Interviewer: The target is the SbsA Ig-like domain-containing protein from Phenylobacterium sp.

Target sequence: MRPGGLAVVAALAMAAPAQAAQAQDQIAPTDAPKVIGTFPPSGSLVPAGIGQIQVTYDRPMMDKSWSFTTGGEQQFPEVDGGPVISDDHRTFSLAVKLQPNSTYVVWMNSGHYQNFKDEQGRSATPYRLTFKTSE

Starting minibinder sequence: EEEEEEEEEEVELDPSEAKMVKKVFAQINEDKEESRAAASDLKEARRIKEEGDVRYYKVKLDDGAIFRFWVDDNGKVLAMERVLLR

Here is the predicted structure of the unmutated complex.
């Protein structure tokens, strides 16, 4: 399963085995923009003082259109400035104030929150960033 | 007729709530100078929904931008988005 497609398929097939190879692989979903990298890297441990988080997509994205949410019960970071898009329109940087010794979860798009979009208005595949902070 | 979705009731903010919303908006806007200026004269800020101790707000700017965010009783942001008008 290709990385970006899997996320979309997983959202469609909350009953994943329902088809793949899953997700009726012969009928691949329309190719949506997908995250190809984050800072902090997902699953990483970083100092609380890093000051920002970033998400990079596989294509240029629409400026001034974004959705961030918590994954439910995990901590959402305190925002210290809205997302700023890079010159090539592929990376959003969000200023944050993090607590030490904490676990954070940030979704870029999730459920009806679908405003990360490419320049053609196509909503990006939801992506879950999680990371921990040290002292 | 139920074909048109019912608009959610948008409620005016009392002064204490407005102050909190202005602070949150300033935190989530990408331009802090513009955000500070807009927050002192918010064009329109409304509470759209309440679910327990969490409230959903909408802020409209003069240029048509819409911000929506969920906030708990302590002012903590749980979701935020910026939306282009259609």
């Amino acid at each position: 399963m290709r990385p970006g497609g899997l996320a979309v398929v997983a959202a469609l097939a909350m009953a994943a085995p329902a088809q793949a190879a899953q997700a009726q692989d012969q009928i691949a979903p329309t190719d949506a923009p997908k995250v190809i990298g984050t800072f902090p890297p997902s699953g990483s441990l970083v100092p609380a003082g890093i000051g920002q988080i970033q998400v990079t997509y596989d294509r240029p994205m629409m400026d001034k259109s974004w959705s961030f949410t918590t994954g439910g019960e995990q901590q959402f970071p305190e925002v210290d400035g809205g997302p700023v898009i890079s010159d090539d329109h592929r990376t959003f940087s969000l200023a944050v104030k993090l607590q030490p010794n904490s676990t954070y979860v940030v979704w870029m798009n999730s459920g009806h929150y679908q405003n990360f979009k490419d320049e053609q208005g196509r909503s990006a595949t939801p992506y879950r960033l999680t990371f921990k902070t040290s002292e | 007729e139920e074909e048109e979705e019912e608009e959610e009731e948008e409620v005016e903010l009392d002064p204490s709530e407005a102050k909190m919303v202005k602070k949150v908006f300033a935190q989530i806007n990408e331009d802090k100078e513009e955000s500070r200026a807009a927050a002192s004269d918010l064009k329109e800020a409304r509470r759209i929904k309440e679910e327990g101790d969490v409230r959903y707000y909408k802020v409209k700017l003069d240029d048509g931008a819409i911000f929506r965010f969920w906030v708990d009783d302590n002012g903590k942001v749980l979701a935020m988005e910026r939306v282009l008008l259609r």

Designer: All structures and binding effects here are computed predictions, not laboratory measurements.

Interviewer: The first mutant combines Gln27Met, Glu30Met and Leu78Asn in the binder. The original residues meet the target's Gly81, Gly82 and Thr69/Thr70, respectively. Is it predicted to bind more strongly than the starting design, or more weakly?

Designer: More weakly. Both methionines find packing, but the backbone hydrogen bonds to the target's Gly81 and Thr69 disappear. Those losses may matter, though no single substitution can be blamed.

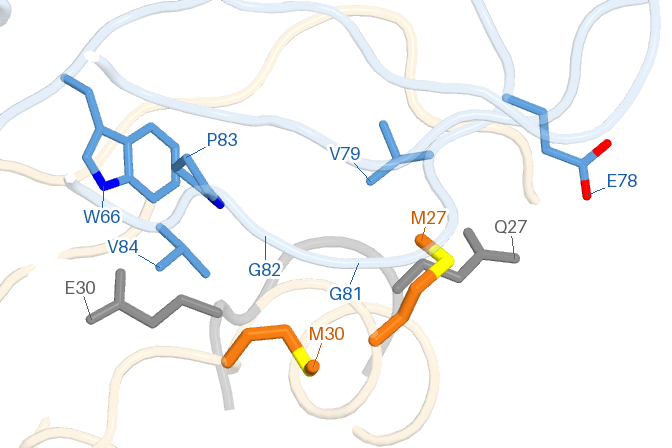
Glu30Met and Gln27Met near the target's Val79, Gly81 and Gly82, with old side chains gray, new ones orange and target residues blue. The close-ups each come from a single predicted structure, whose polar contacts are dashed; the discussion ignores those that don't recur across predictions.

Interviewer: Back on the starting binder, Phe67 packs against the target's Trp66, Trp70 against its Tyr113, and Val77 against its Phe76. How would predicted binding shift with Phe67Val, Trp70Gly and Val77Met?

Designer: It would likely weaken. Met77 still reaches the target's Phe76, but the two shortened residues lose steady contact, including a hydrogen bond to its Tyr113. Removing aromatic surface is a plausible cause.

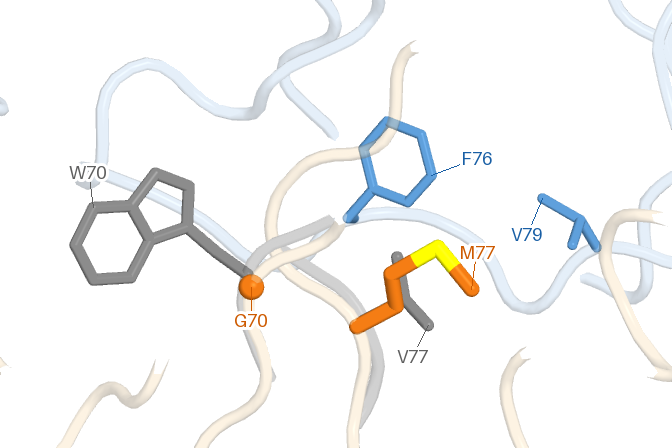
Val77Met and Trp70Gly, with the old binder laid onto the new pose, and the target's Phe76 and Val79.

Interviewer: The binder's loop residue Leu84 rests on the target's Met62. Does Leu84Ile make a weaker or stronger partner in the model?

Designer: Apparently neither, so it is not kept. Isoleucine packs against the target's Lys64 instead, perhaps trading one modest contact for another.

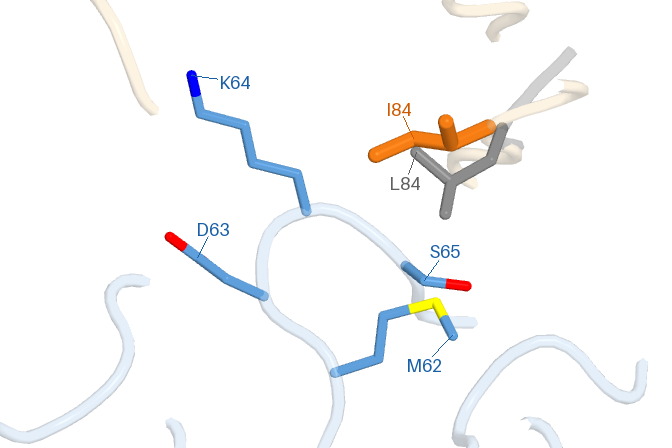
Leu84Ile beside the target's Met62 and Lys64.

Interviewer: Would Val77Lys, at the binder's loop contact with the target's Phe76, tighten or loosen the predicted grip?

Designer: Loosen it greatly. Lysine still packs on that ring, and the binder's Met80 now does too, so the contacts don't explain it. A charge may be poorly accommodated in such hydrophobic surroundings.

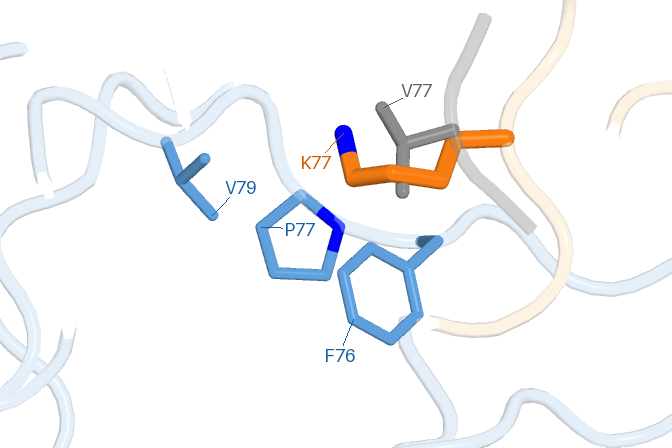
Val77Lys near the target's Phe76 and Val79.

Interviewer: Next come Glu6Tyr, Val83Arg and Leu85Ala. The binder's Val83, on its fourth strand, grazes the target's Asn115, while the other two have no steady contact. Is this modelled as a stronger or weaker binder?

Designer: A stronger one, and it becomes the best design so far. Arg83 packs on the target's Asn115, while Tyr6 and Ala85 make no lasting contact. Elsewhere, the binder's Gln27 gains a hydrogen bond to the target's Val79 backbone, and its Ala79 leaves the target's Tyr113. Arginine's reach may help, but the three share the credit.

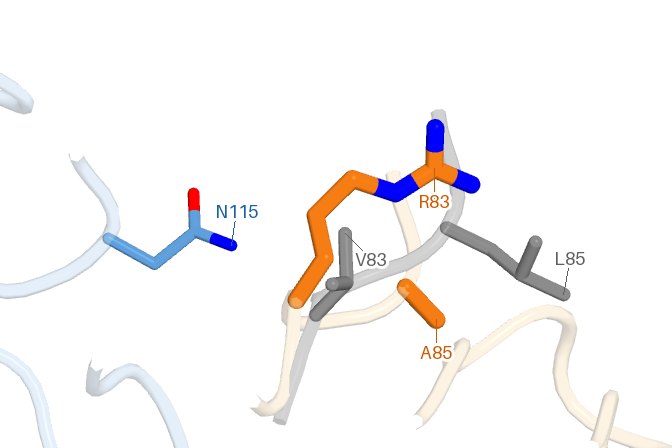
Val83Arg and Leu85Ala with the target's Asn115.

Interviewer: In that design, the binder's Leu84 packs on the target's Met62 and Lys64. How would binding shift with Leu84Arg?

Designer: It is predicted to strengthen, so this is now the best design so far. Arg84 keeps the packing on the target's Met62 and forms a backbone hydrogen bond with its Lys64. That suggests a better-seated main chain, extending the pairing between binder and target strands.

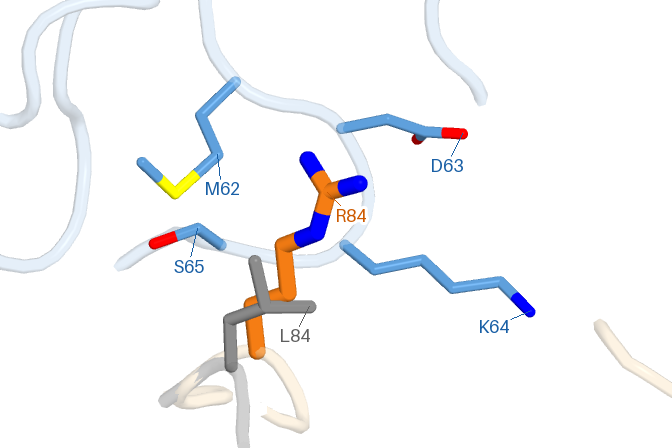
Leu84Arg beside the target's Met62 and Lys64.

Interviewer: The binder's Leu78, on the fourth strand, packs on the target's Thr70 and shares a backbone hydrogen bond with it. Is Leu78Lys a weaker or stronger partner?

Designer: Weaker, the prediction suggests. Lysine preserves both contacts, although the binder's Trp70 stops packing on that threonine. Leucine may support this nonpolar cluster better.

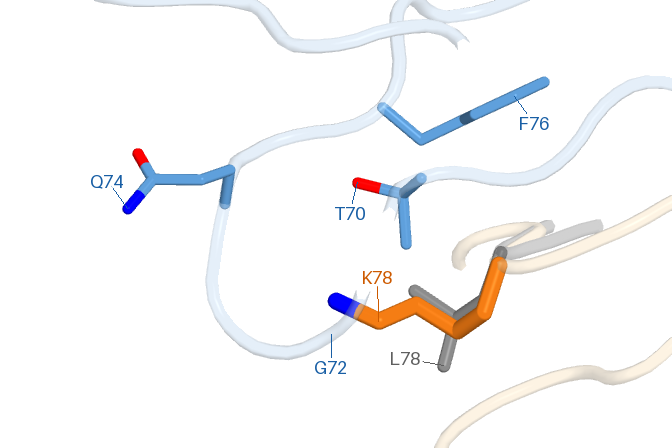
Leu78Lys near the target's Thr70 and Phe76.

Interviewer: The binder's Val77 now only brushes the target's Phe76. Would Val77Gly tighten or loosen the modelled grip?

Designer: Loosen it sharply. Glycine gains a backbone hydrogen bond with the target's Val79, and new packing appears elsewhere. However, the binder's Gln27 loses its hydrogen bonds, and its Asp31 loses a salt bridge to the target's Lys64. A more flexible loop may let the interface shift.

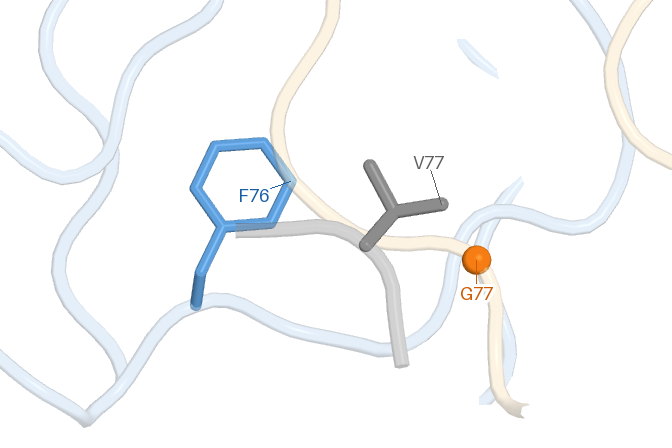
Val77Gly beside the target's Phe76.

Interviewer: Ile28, in the binder's first helix, lightly touches the target's Trp66, Val79 and Gly81 through Pro83. Is Ile28Trp predicted to bind better or worse than the best design so far?

Designer: Far worse. Tryptophan packs on the target's Trp66, Phe68, Phe76, Val79 and Leu94, but the binder's Gln27, Asp31 and Trp70 each lose an interaction. The large ring probably fits only by displacing other parts of the interface.

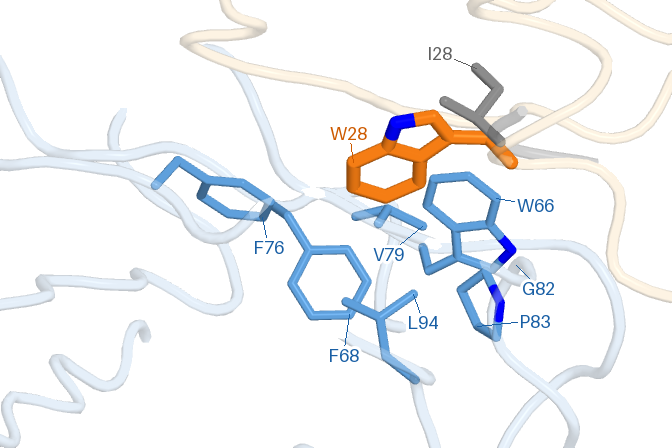
Ile28Trp among the target's Trp66, Phe68, Phe76, Val79 and Leu94.

Interviewer: How would binding shift if the same isoleucine underwent Ile28Ser?

Designer: It is expected to weaken greatly. Serine just skims much the same patch, and the binder's Gln27 loses its bond to the target's Val79. Together with tryptophan, this suggests the site needs a medium-sized hydrophobic residue.

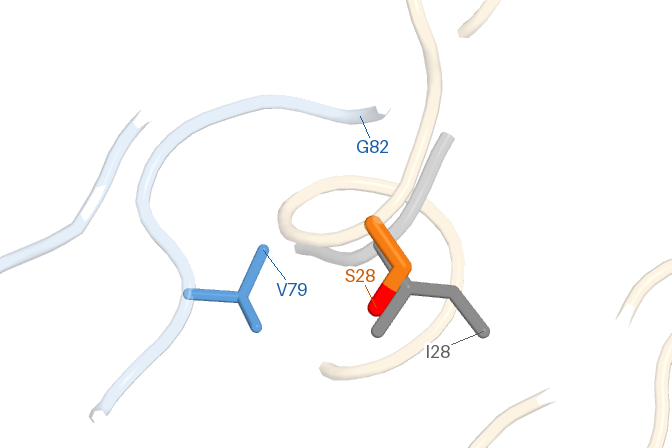
Ile28Ser near the target's Val79 and Gly82.

Interviewer: The binder's loop residue Lys76 sits in slight contact with the target's Gln75 and Phe76. Does Lys76Trp make a weaker or stronger partner?

Designer: Much weaker, by prediction. The mutant has no reliable placement on the target, so there are no contacts to interpret. The bulky ring might disturb the loop.

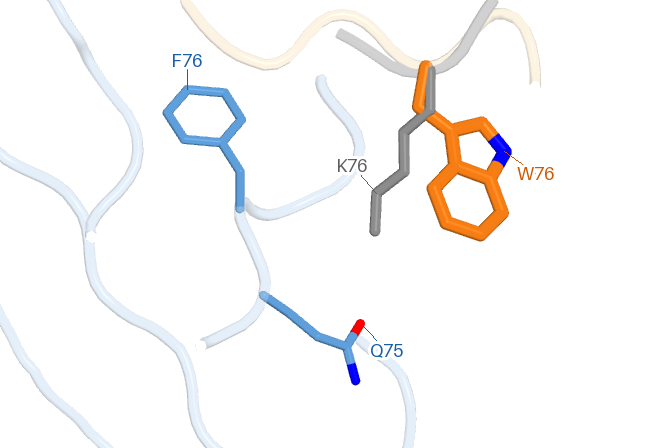
Lys76Trp, laid onto the earlier design's pose, beside the target's Gln75 and Phe76.

Interviewer: Now take Tyr56His, Arg82Tyr and Arg84Val. The binder's Tyr56 grazes the target's Tyr113, Arg82 lies against its Trp66 and like-charged Lys64, and Arg84 meets its Met62 and Lys64. Would the predicted grip tighten or loosen?

Designer: Loosen considerably. Tyr82 keeps the packing without the charge repulsion, but His56 loses contact and Val84 lacks the backbone bond to the target's Lys64. The binder's Asp31 salt bridge also goes. These losses may outweigh any electrostatic relief.

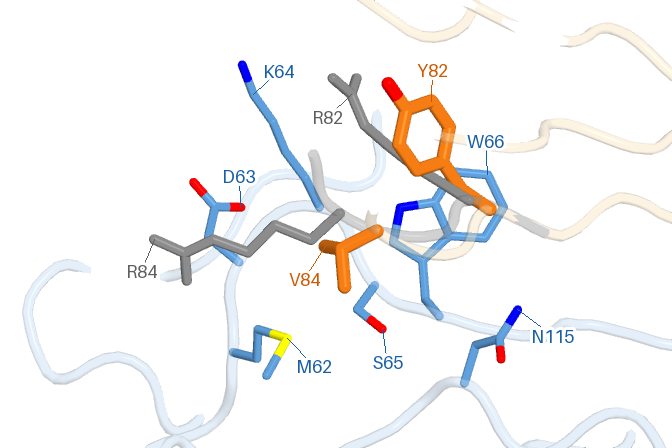
Arg82Tyr and Arg84Val near the target's Met62, Lys64 and Trp66.

Interviewer: Another mutant carries Glu30Lys, Val77Ile and Glu81His. The binder's Glu30 rests on the target's Gly82, Val77 brushes its Phe76, and Glu81 hydrogen-bonds to its Ser67 and Asn115. Stronger or weaker in the model?

Designer: Far weaker. Lys30 gains a salt bridge to the target's Asp80, and Ile77 packs on its Phe76 and Val79. Yet His81 loses the bond to the target's Asn115, and the binder's Asp31 salt bridge breaks. Which substitution costs most is unresolved.

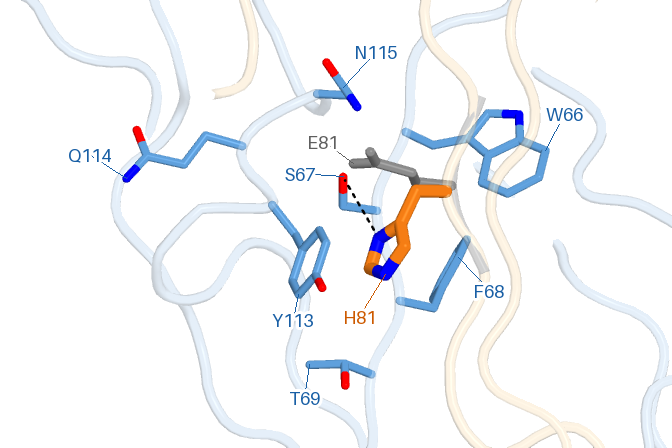
Glu81His near the target's Ser67, Tyr113 and Asn115.

Interviewer: How would binding shift with Ile28Thr, Leu78Gln and Arg82Met? The original binder residues lie by the target's Val79, Thr70 and Lys64/Trp66, respectively.

Designer: It is predicted to fall steeply. Thr28 packs on the target's Val79 and Met82 preserves arginine's packing, but Gln78 keeps only its backbone bond. The binder's Asp63 replaces Asp31 in pairing with the target's Lys64. Making two hydrophobic positions polar may contribute.

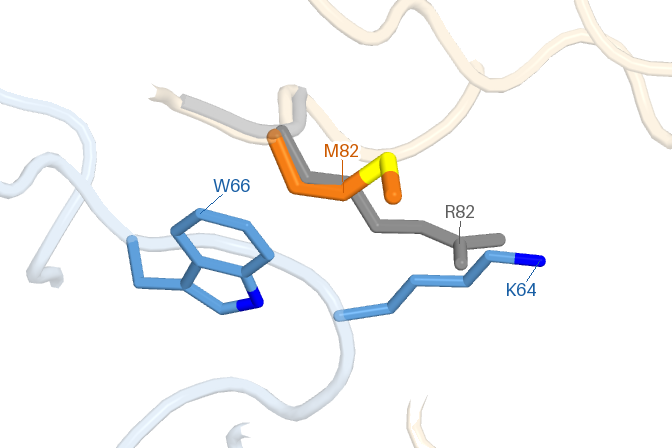
Arg82Met beside the target's Lys64 and Trp66.

Interviewer: Returning to the binder's Val77 and its light touch on the target's Phe76, is Val77Ala a weaker or stronger partner?

Designer: Weaker in the model, though less drastically than glycine. Alanine makes no steady contact, and the binder's Gln27 and Trp70 each lose an interaction. Valine's compact, branched shape may help position this loop.

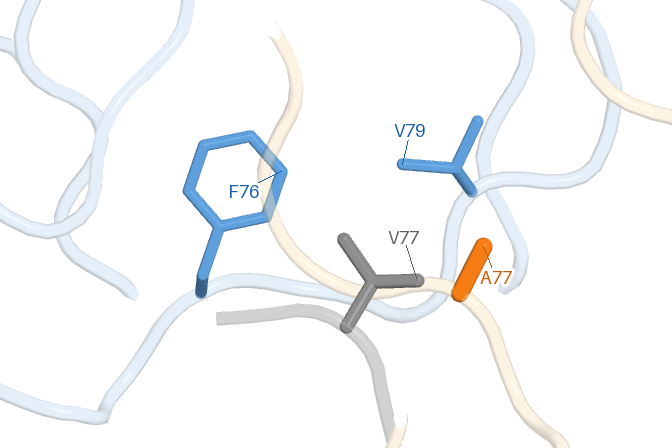
Val77Ala near the target's Phe76 and Val79.

Interviewer: The binder's Gln27 bonds to the target's Val79 and Gly81, Glu30 packs on its Gly82, and Arg82 bonds to its Trp66 and Asn115. Would Gln27Leu, Glu30Tyr and Arg82His tighten or loosen the predicted grip?

Designer: Loosen it. Leu27 bonds through its backbone to the target's Gly82 instead, and Tyr30 moves to its Val84. His82 bonds to the target's Lys64 backbone but releases its Asn115. The binder's Trp70 also loses its packing, so the rearrangement may cost more than it gains.

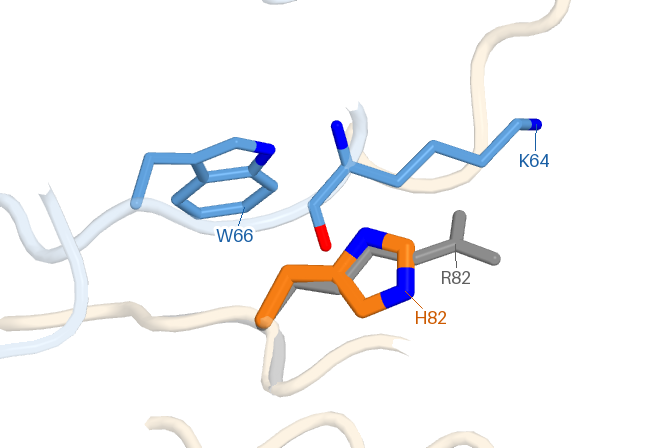
Arg82His beside the target's Lys64 and Trp66.

Interviewer: The binder's Glu81, on the fourth strand, bonds to the target's Ser67 and Asn115 and packs on its Ser67 and Tyr113. Is Glu81Ser modelled as a stronger or weaker binder?

Designer: A much weaker one. Serine keeps those hydrogen bonds and adds one to the target's Trp66 backbone, but no longer reaches its Tyr113. Since histidine kept that packing in another unfavorable mutant, glutamate may suit the site by combining reach with a carboxylate.

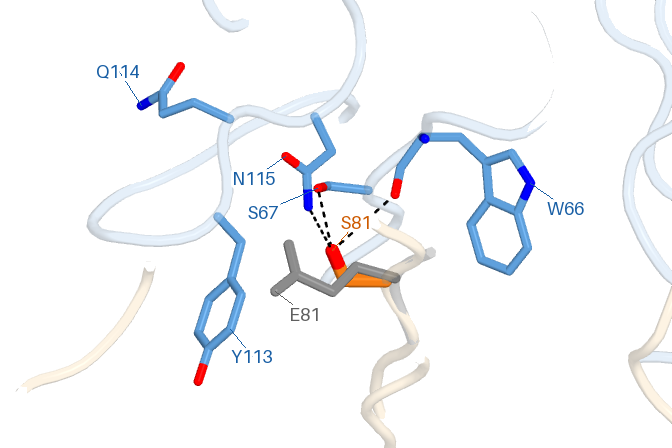
Glu81Ser near the target's Trp66, Ser67, Tyr113 and Asn115.

Interviewer: Tyr56, on the binder's second strand, just reaches the target's Tyr113. How would binding shift with Tyr56Val?

Designer: It is expected to weaken. Valine makes no steady contact, and the binder's Trp70 loses its hydrogen bond to the target's Tyr113 and its packing on the target's Thr70. Tyrosine may help hold that tryptophan in place.

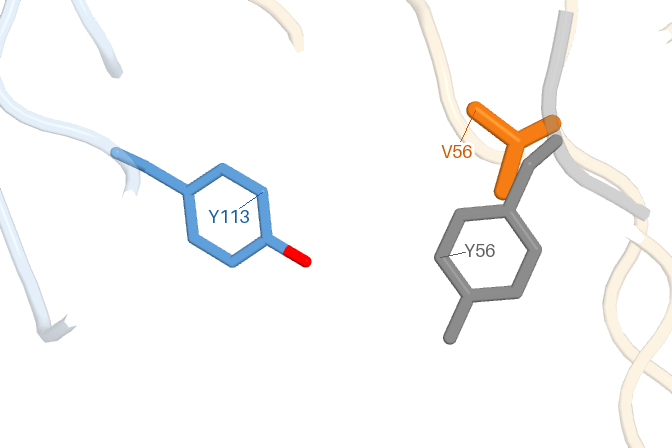
Tyr56Val near the target's Tyr113.

Interviewer: Which design is best overall?

Designer: The one carrying Glu6Tyr, Val83Arg, Leu85Ala and Leu84Arg. It has a confidently modelled interface and is predicted to bind better than the start.

Final sequence: EEEEEYEEEEVELDPSEAKMVKKVFAQINEDKEESRAAASDLKEARRIKEEGDVRYYKVKLDDGAIFRFWVDDNGKVLAMERRRAR

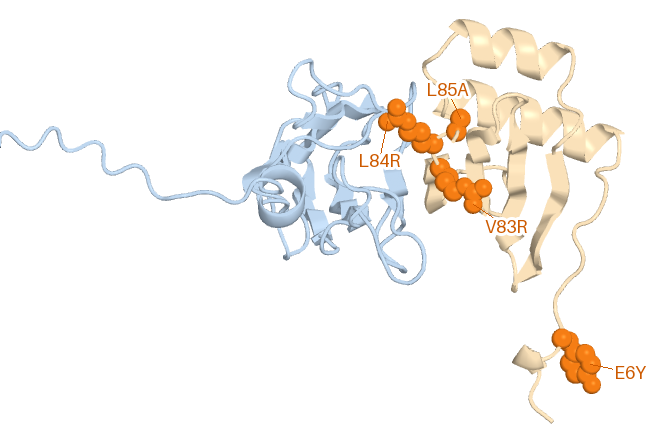
The final complex, with the target pale blue, the binder pale orange and side chains that differ from the start as orange spheres.

Interviewer: What does this target want from a binder?

Designer: The predictions favor a strand, continuing into a loop, that pairs with the target's backbone from Lys64 to Thr70. Along it, the binder's Leu78 packs on the target's Thr70, and hydrophobic Met80 covers its Trp66, Phe68, Val79 and Leu94. The binder's Glu81 supplies reach and hydrogen bonds, and Arg82 packs on the target's Trp66. Arginine is favored at binder position 84, and possibly at 83.

Around that strand, they favor aromatic residues at binder positions 56, 67 and 70, medium or compact hydrophobic ones at 28 and 77, a hydrogen-bonding Gln27, and acidic Asp31 and Glu34 facing the target's Lys64. They disfavor tryptophan at binder positions 28 and 76, lysine at 77 and 78, and shrinking 28, 56, 77 or 81. Even a lightly touching residue can matter, and new contacts do not guarantee better predicted binding.